# A nanobody against the strands of a MaoC-like dehydratase domain

How do you bind a surface where greasy, polar and charged side chains lie side by side? Covering a hydrophobic group usually pays, but covering its polar neighbor strips away water that something must replace. That is the problem posed by our target, the N-terminal region of a MaoC-like dehydratase domain-containing protein from Betaproteobacteria, at a site built mostly from beta strands.

Here is the target: MRERDPARVDPVRMIECAYDVPTYLDYASVVSKDPQTLGLRKLESDNPFLYEYELATPIQVFGLETRRIAMASGALLAALDDVKPQTIAERLKIEEPIRDDAFKYMAMRVVHHTLEQVSGVKETINTVISLEVSTVITHPGKVLAGCSYRVNTF

And here is our starting binder, a nanobody: EVQLLESGGGEVQPGGSLRLSCAASGFKLKFYRMSWYRQAPGKQREWVSVIFVSGVILYAESVKGRFTISRDNAKNTLYLQMSSLRAEDTAVYYCTSKLLFPLADPENYDYWGQGTLVTVKP

A model of the two together, with the target as the first chain:
């Protein structure tokens, strides 16, 4: 019973880690297949790890306005201009970056982490939901910030 | 240069104890999912234990109750306290790290140590 209505998803709340993994997966499936139904226009991207979209109406997230979002690695991210990644990390209460040098910024904070043992199954389901802030070489001057919804088994 | 260096292996009698250490350099292990794996001669490598960035811990069923994973972020070191050792625990033990945050970057953030041998005498 994982039916979620992707049309009712608020991308700002998803970028802020306010949903769960099943809701993210249903939303991501529609974004991939038919983004126009969600008010998204797919953009060309020079980065093979990013699927980029333009929103019909700007959103406010992390104290900035943008019309650009991206999906990557189980994440929904805002693409933000005219801001330092350290500023966003501070707003997200991330105490220390993973990497902060001339070429790359990466920071994250785990918001939710669960382990679930499913009856009759040997493996444990590991769910990690995290706020992320990063920069990428293909997008100079932009900060990618949002939330990842990761699941794997052990 | 990134490095994971295991130590603390050796020979021990059945029922004995050993503490393995894994010193990390070139990165802060607190940001990584840190794991122990082991490989016995002629067998496939198997997962032993993991400690996540959040501090959540998980053990393979075969070692639960006998092994304890821990970390010391100030010393940048991962540990495996092994007790009630059995002949089946004889293996080379590997420390590994994985970054659950590779975004649009071809750089490899998954690292493996060279291993330390644990031998439990029959």
């Amino acid at each position: 019973m994982r039916e979620r209505d992707p049309a009712r998803v608020d991308p700002v709340r998803m970028i802020e880690c306010a949903y769960d993994v099943p809701t993210y997966l249903d939303y991501a499936s529609v974004v991939s297949k038919d983004p126009q139904t969600l008010g998204l226009r797919k953009l060309e991207s020079d980065n093979p790890f990013l699927y980029e979209y333009e929103l019909a109406t700007p959103i406010q997230v992390f104290g900035l306005e943008t019309r650009r979002i991206a999906m990557a690695s189980g994440a929904l991210l805002a693409a933000l201009d005219d801001v330092k990644p350290q500023t966003i990390a501070e707003r997200l209460k991330i105490e220390e970056p993973i990497r902060d040098d001339a070429f790359k910024y990466m920071a994250m904070r785990v918001v939710h982490h669960t382990l679930e043992q499913v009856s009759g199954v040997k493996e444990t389901i590991n769910t990690v939901i995290s706020l992320e802030v990063s920069t990428v070489i293909t997008h100079p001057g932009k900060v990618l910030a949002g939330c990842s919804y990761r699941v794997n088994t052990f | 240069e990134v490095q994971l260096l295991e130590s603390g292996g050796g020979e021990v009698q059945p029922g004995g104890s050993l503490r393995l250490s894994c010193a990390a350099s070139g990165f802060k292990l607190k940001f990584y999912r840190m794991s122990w794996y082991r490989q016995a001669p002629g067998k496939q490598r198997e997962w032993v234990s993991v400690i996540f960035v959040s501090g959540v811990i998980l053990y393979a069923e075969s070692v639960k109750g006998r092994f304890t994973i821990s970390r010391d972020n100030a010393k940048n070191t991962l540990y495996l306290q092994m007790s009630s050792l059995r002949a089946e625990d004889t293996a080379v033990y590997y420390c590994t790290s994985k970054l659950l945050f590779p975004l649009a970057d071809p750089e490899n953030y998954d690292y493996w140590g060279q291993g330390t041998l644990v031998t439990v005498k029959p």

Residues are numbered sequentially along each chain, with no antibody scheme. Every structure and binding outcome here is a computer prediction, and none is measured. Each step makes one mutation in the best design so far, which I call the working design.

## CDR1 and CDR2 against the target

We begin in the binder's CDR1. When F31V is introduced into the starting design, predicted binding declines. F31 lies against the target's E96, P97 and I98, whereas valine reaches only I98. The binder's CDR3 also loses its contact with the target's L77 and a backbone hydrogen bond to R150. Valine is probably too small to cover what the ring covers.

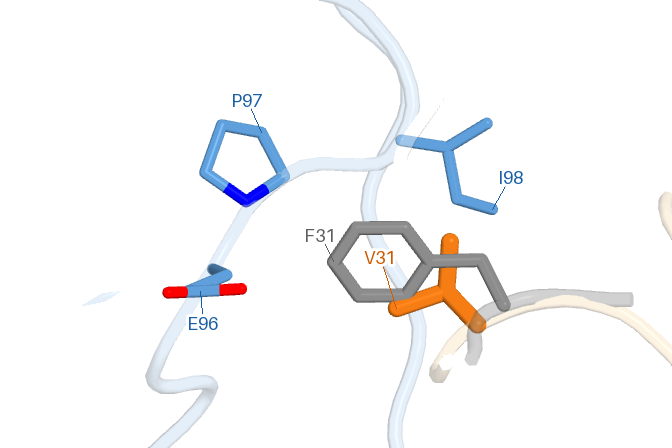
F31V beside target residues E96, P97 and I98, with the old side chain in gray, the new one in orange and the target's residues in blue. Each close-up shows one of several predicted models, with close polar atoms joined by dashes; the text counts only contacts that most of the models share.

Now to CDR2. Next to the working design, the F52S variant is predicted to bind far worse. F52 sits among the target's H113, N126 and F154. With serine, the binder cannot be placed reliably, so we have no new contacts to read, but removing the ring plausibly leaves a gap.

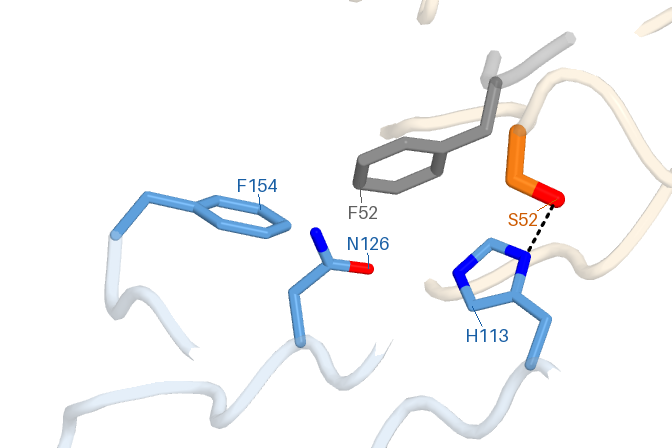
F52S with target residues H113, N126 and F154.

Further along CDR2 comes L58F, whose computed affinity is lower than the working design's. Leucine touches the target's T124 and F154, and phenylalanine keeps both and adds L115. Meanwhile CDR3 gains contacts with the target's A75 and N47 but gives up others with I98, L77 and K104. The extra bulk may disturb the fit elsewhere.

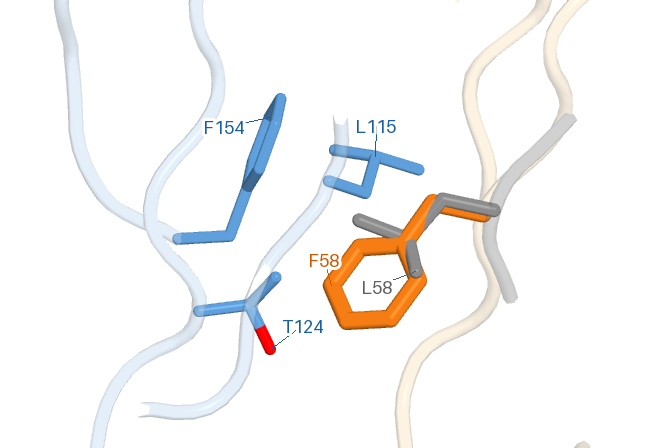
L58F with target residues L115, T124 and F154.

After F52R, modelled binding is far worse than that of the working design. No dependable bound structure emerges. A flexible, charged side chain is presumably a poor substitute for a flat ring against the target's H113, N126 and F154.

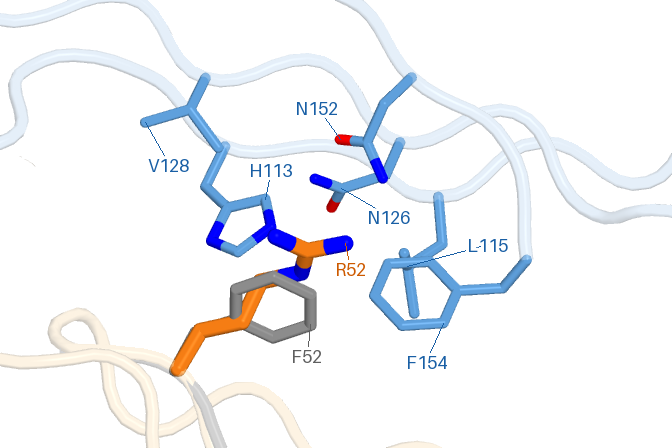
F52R, laid onto the earlier design's pose, with target residues H113, L115, N126, V128, N152 and F154.

Predicted binding by the S54D variant, also in CDR2, surpasses that of the working design. Serine and aspartate both touch the target's V110 and H113, and both hydrogen-bond to H113. The binder's L58 picks up the target's L115, while some CDR3 contacts fade. The contacts do not settle the reason, though a carboxylate may be a stronger partner for histidine. We carry S54D forward.

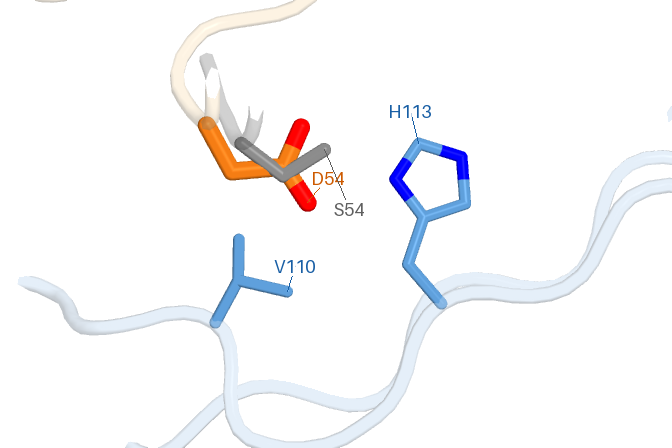
S54D with target residues V110 and H113.

## The far end of CDR3 and the surroundings of the target's F154

When Y109F enters CDR3 of this new working design, predicted binding holds steady. Tyrosine rests on the target's M106, while phenylalanine finds no lasting partner, and the binder's L103 gains the target's V136. The hydroxyl appears to matter little here, and Y109 stays.

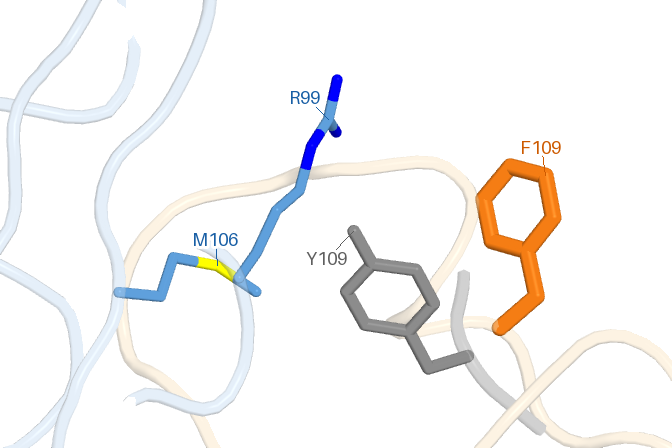
Y109F with target residues R99 and M106.

Compared with the working design, the F52Y variant is expected to bind worse. Tyrosine keeps the target's H113, N126 and F154, adds V128 and hydrogen-bonds to N126. However, the binder's R33 leaves the target's F154, and its L58 leaves T124. The new bond may not repay the cost of dehydrating and accommodating the hydroxyl.

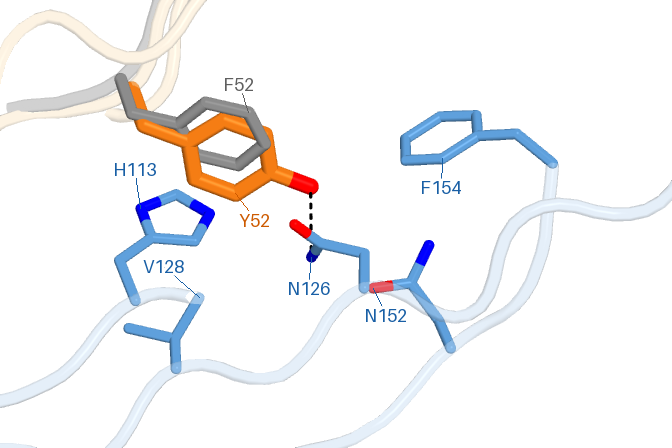
F52Y with target residues H113, N126, V128, N152 and F154.

The next step, R33E, reverses a charge in CDR1, and computed affinity is higher than the working design's. Arginine lies against the target's F154, which glutamate only grazes. Elsewhere, the binder's F52 gains the target's L115, and its L103 gains V136. Removing the long arginine may let its neighbors settle, although the charge itself could also matter. R33E joins S54D in the working design.

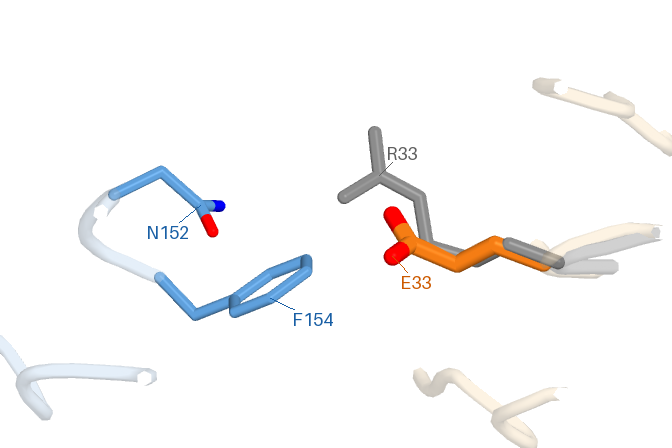
R33E with target residues N152 and F154.

After D105E in CDR3, modelled binding is on par with that of the working design. Aspartate has no persistent target contact at this stage, and glutamate merely brushes the target's N47. The extra length seems to buy nothing, so we keep D105.

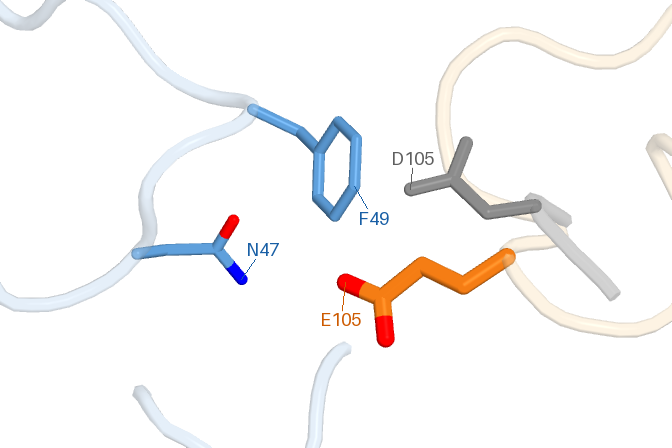
D105E with target residues N47 and F49.

## CDR2 and the target's H113 and L115

Predicted binding by the F52I variant trails far behind that of the working design. Phenylalanine now contacts the target's H113, L115, N126 and F154, while isoleucine retains only H113 and F154. The binder shifts, and CDR3 loses contacts with the target's R150 and V136. Hydrophobicity without the ring's shape appears insufficient.

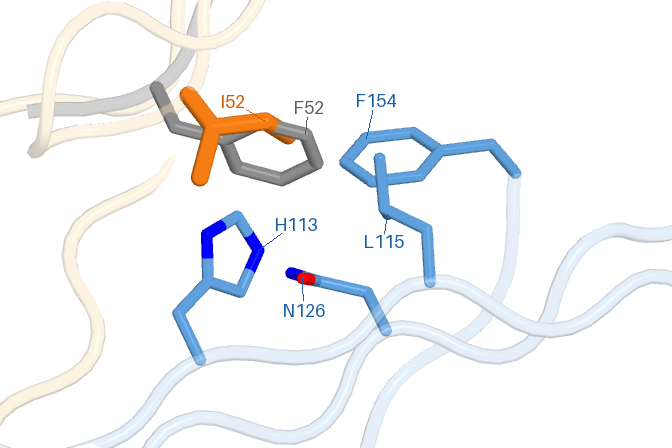
F52I with target residues H113, L115, N126 and F154.

When F52Y is introduced again, now alongside E33, predicted binding declines sharply. The hydrogen bond to the target's N126 returns and the binder's F101 gains the target's A107, but the ring at 52 loses the target's L115. In both backgrounds, the hydroxyl seems to cost more in fit than it earns in bonding.

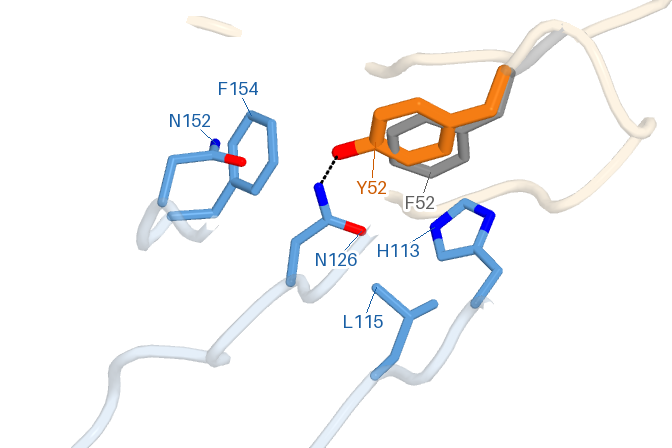
F52Y with target residues H113, L115, N126, N152 and F154.

Next to the working design, the D54Q variant is predicted to bind far worse. Glutamine still touches the target's V110 but loses both the packing and the hydrogen bond with H113. The binder's D105 gains a salt bridge to the target's K104, while its L58, L100 and L103 lose contacts. I infer that position 54 needs a short polar group that can engage the histidine, as serine and aspartate do.

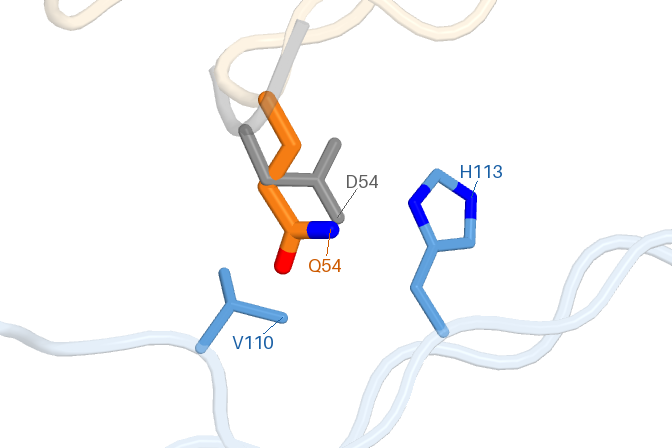
D54Q with target residues V110 and H113.

For L58D, computed affinity is lower than the working design's. Leucine lies against the target's L115, T124 and F154. Aspartate still touches L115 and F154 and now hydrogen-bonds to T124, while the binder's L103 loses the target's V136. Placing a charge between hydrophobic neighbors probably outweighs the new bond.

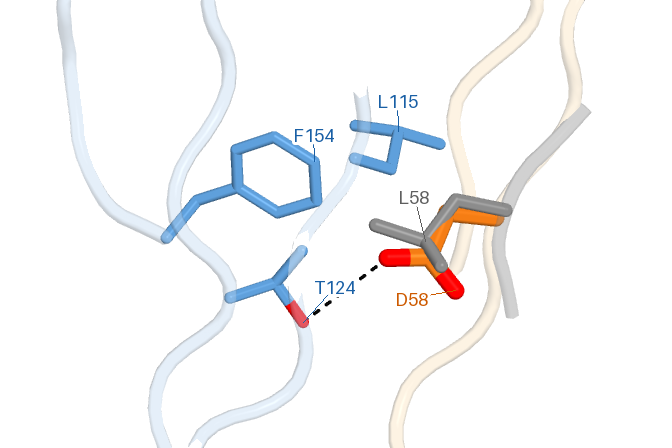
L58D with target residues L115, T124 and F154.

With the opposite charge, L58K, modelled binding is far worse than that of the working design. Lysine keeps only the target's T124, giving up L115 and F154, and CDR3 rearranges its contacts. Since both charges and a larger ring all fall short, this spot seems to suit a medium-sized hydrophobic side chain.

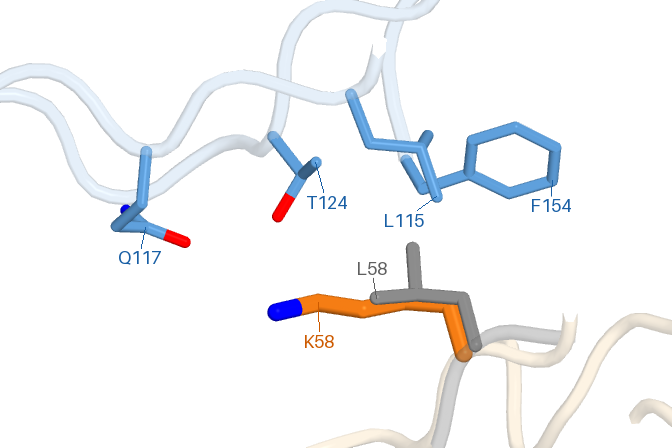
L58K with target residues L115, Q117, T124 and F154.

## The strands beneath CDR3 and CDR2

Predicted binding by the L100R variant, in CDR3, resembles that of the working design. Both side chains lean on the target's R150. Arginine adds a backbone hydrogen bond there and a hydrogen bond to N152, and the binder's D105 pairs with the target's K104. These polar gains may only offset the water they displace, and L100 stays.

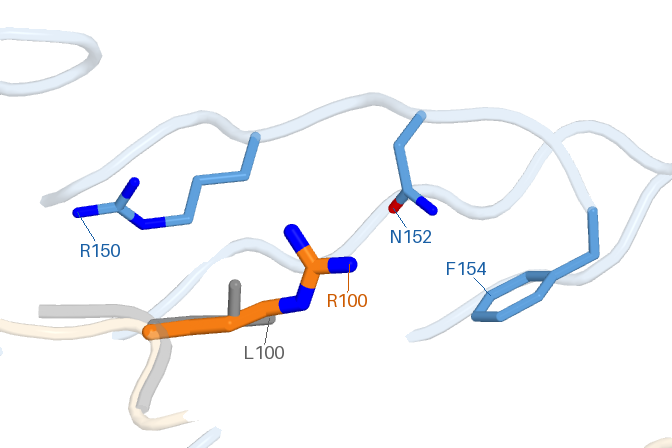
L100R with target residues R150, N152 and F154.

When F52Q is introduced into the working design, predicted binding declines. Glutamine hydrogen-bonds to the target's H113 and N126 and still rests against H113, but it lacks the ring's contacts with L115 and F154. The polar bonds apparently make up for only part of the lost packing.

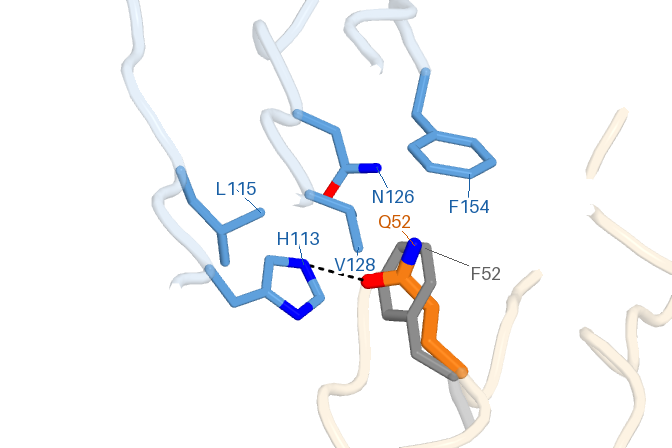
F52Q with target residues H113, L115, N126, V128 and F154.

Compared with the working design, the P102F variant, in CDR3, is expected to bind better. Proline touches the target's S73, A75, E132 and S148. Phenylalanine lies against A72, L77, E132, S134 and L144, and its backbone hydrogen-bonds to E132. The binder's L103 loses contacts, but its L100 reaches the target's V128, and its F101 and A104 gain backbone hydrogen bonds to the target's R150 and N47, respectively. The ring probably covers hydrophobic surface that proline misses, and replacing proline also frees a backbone NH. We keep P102F.

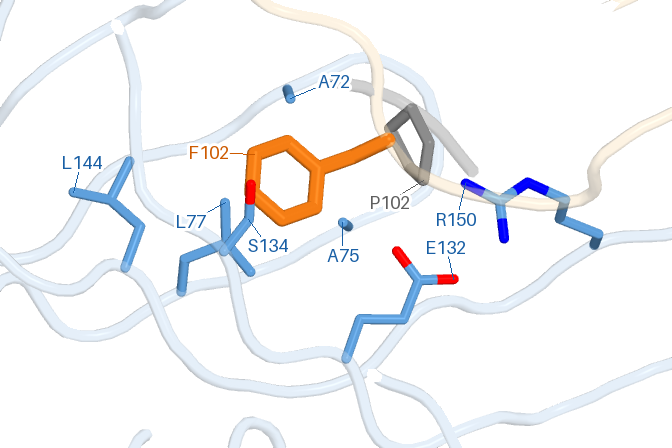
P102F with target residues A72, A75, L77, E132, S134, L144 and R150.

## The whole interface

The best design overall is R33E/S54D/P102F, which is predicted to bind far better than the starting nanobody, with a confidently modelled interface.

Here is its sequence: EVQLLESGGGEVQPGGSLRLSCAASGFKLKFYEMSWYRQAPGKQREWVSVIFVDGVILYAESVKGRFTISRDNAKNTLYLQMSSLRAEDTAVYYCTSKLLFFLADPENYDYWGQGTLVTVKP

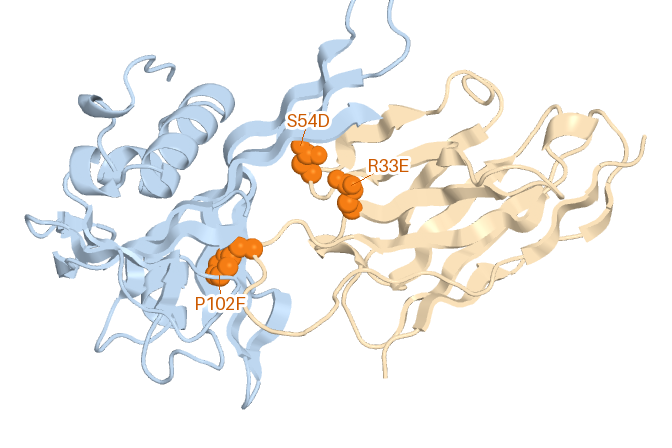
The final complex, with the target in pale blue, the binder in pale orange and the side chains of R33E/S54D/P102F as orange spheres.

So what does this target want? In CDR2, the predictions favor phenylalanine at 52 against the target's H113, L115, N126 and F154, a short carboxylate at 54 for H113, and leucine at 58 beside T124 and F154. In CDR1, they prefer phenylalanine to valine at 31, and glutamate to arginine at 33. In CDR3, they favor a ring at 102 that reaches the target's L77 and L144, while tolerating the swaps tried at 100, 105 and 109.

The modelled interface also rests on binder residues that these steps leave untested. F101 spreads across the strands around the target's M106, and W47 and V50 meet the target's F154. The binder's K28 and K30 form salt bridges with the target's E96, as its E107 does with R99.

The predictions argue against shrinking the binder's F31, lengthening position 54 to glutamine, putting charge or extra bulk at 58, and replacing F52, even with tyrosine. At 52 and 58, they favor a well-fitted hydrophobic side chain over one that offers a new hydrogen bond.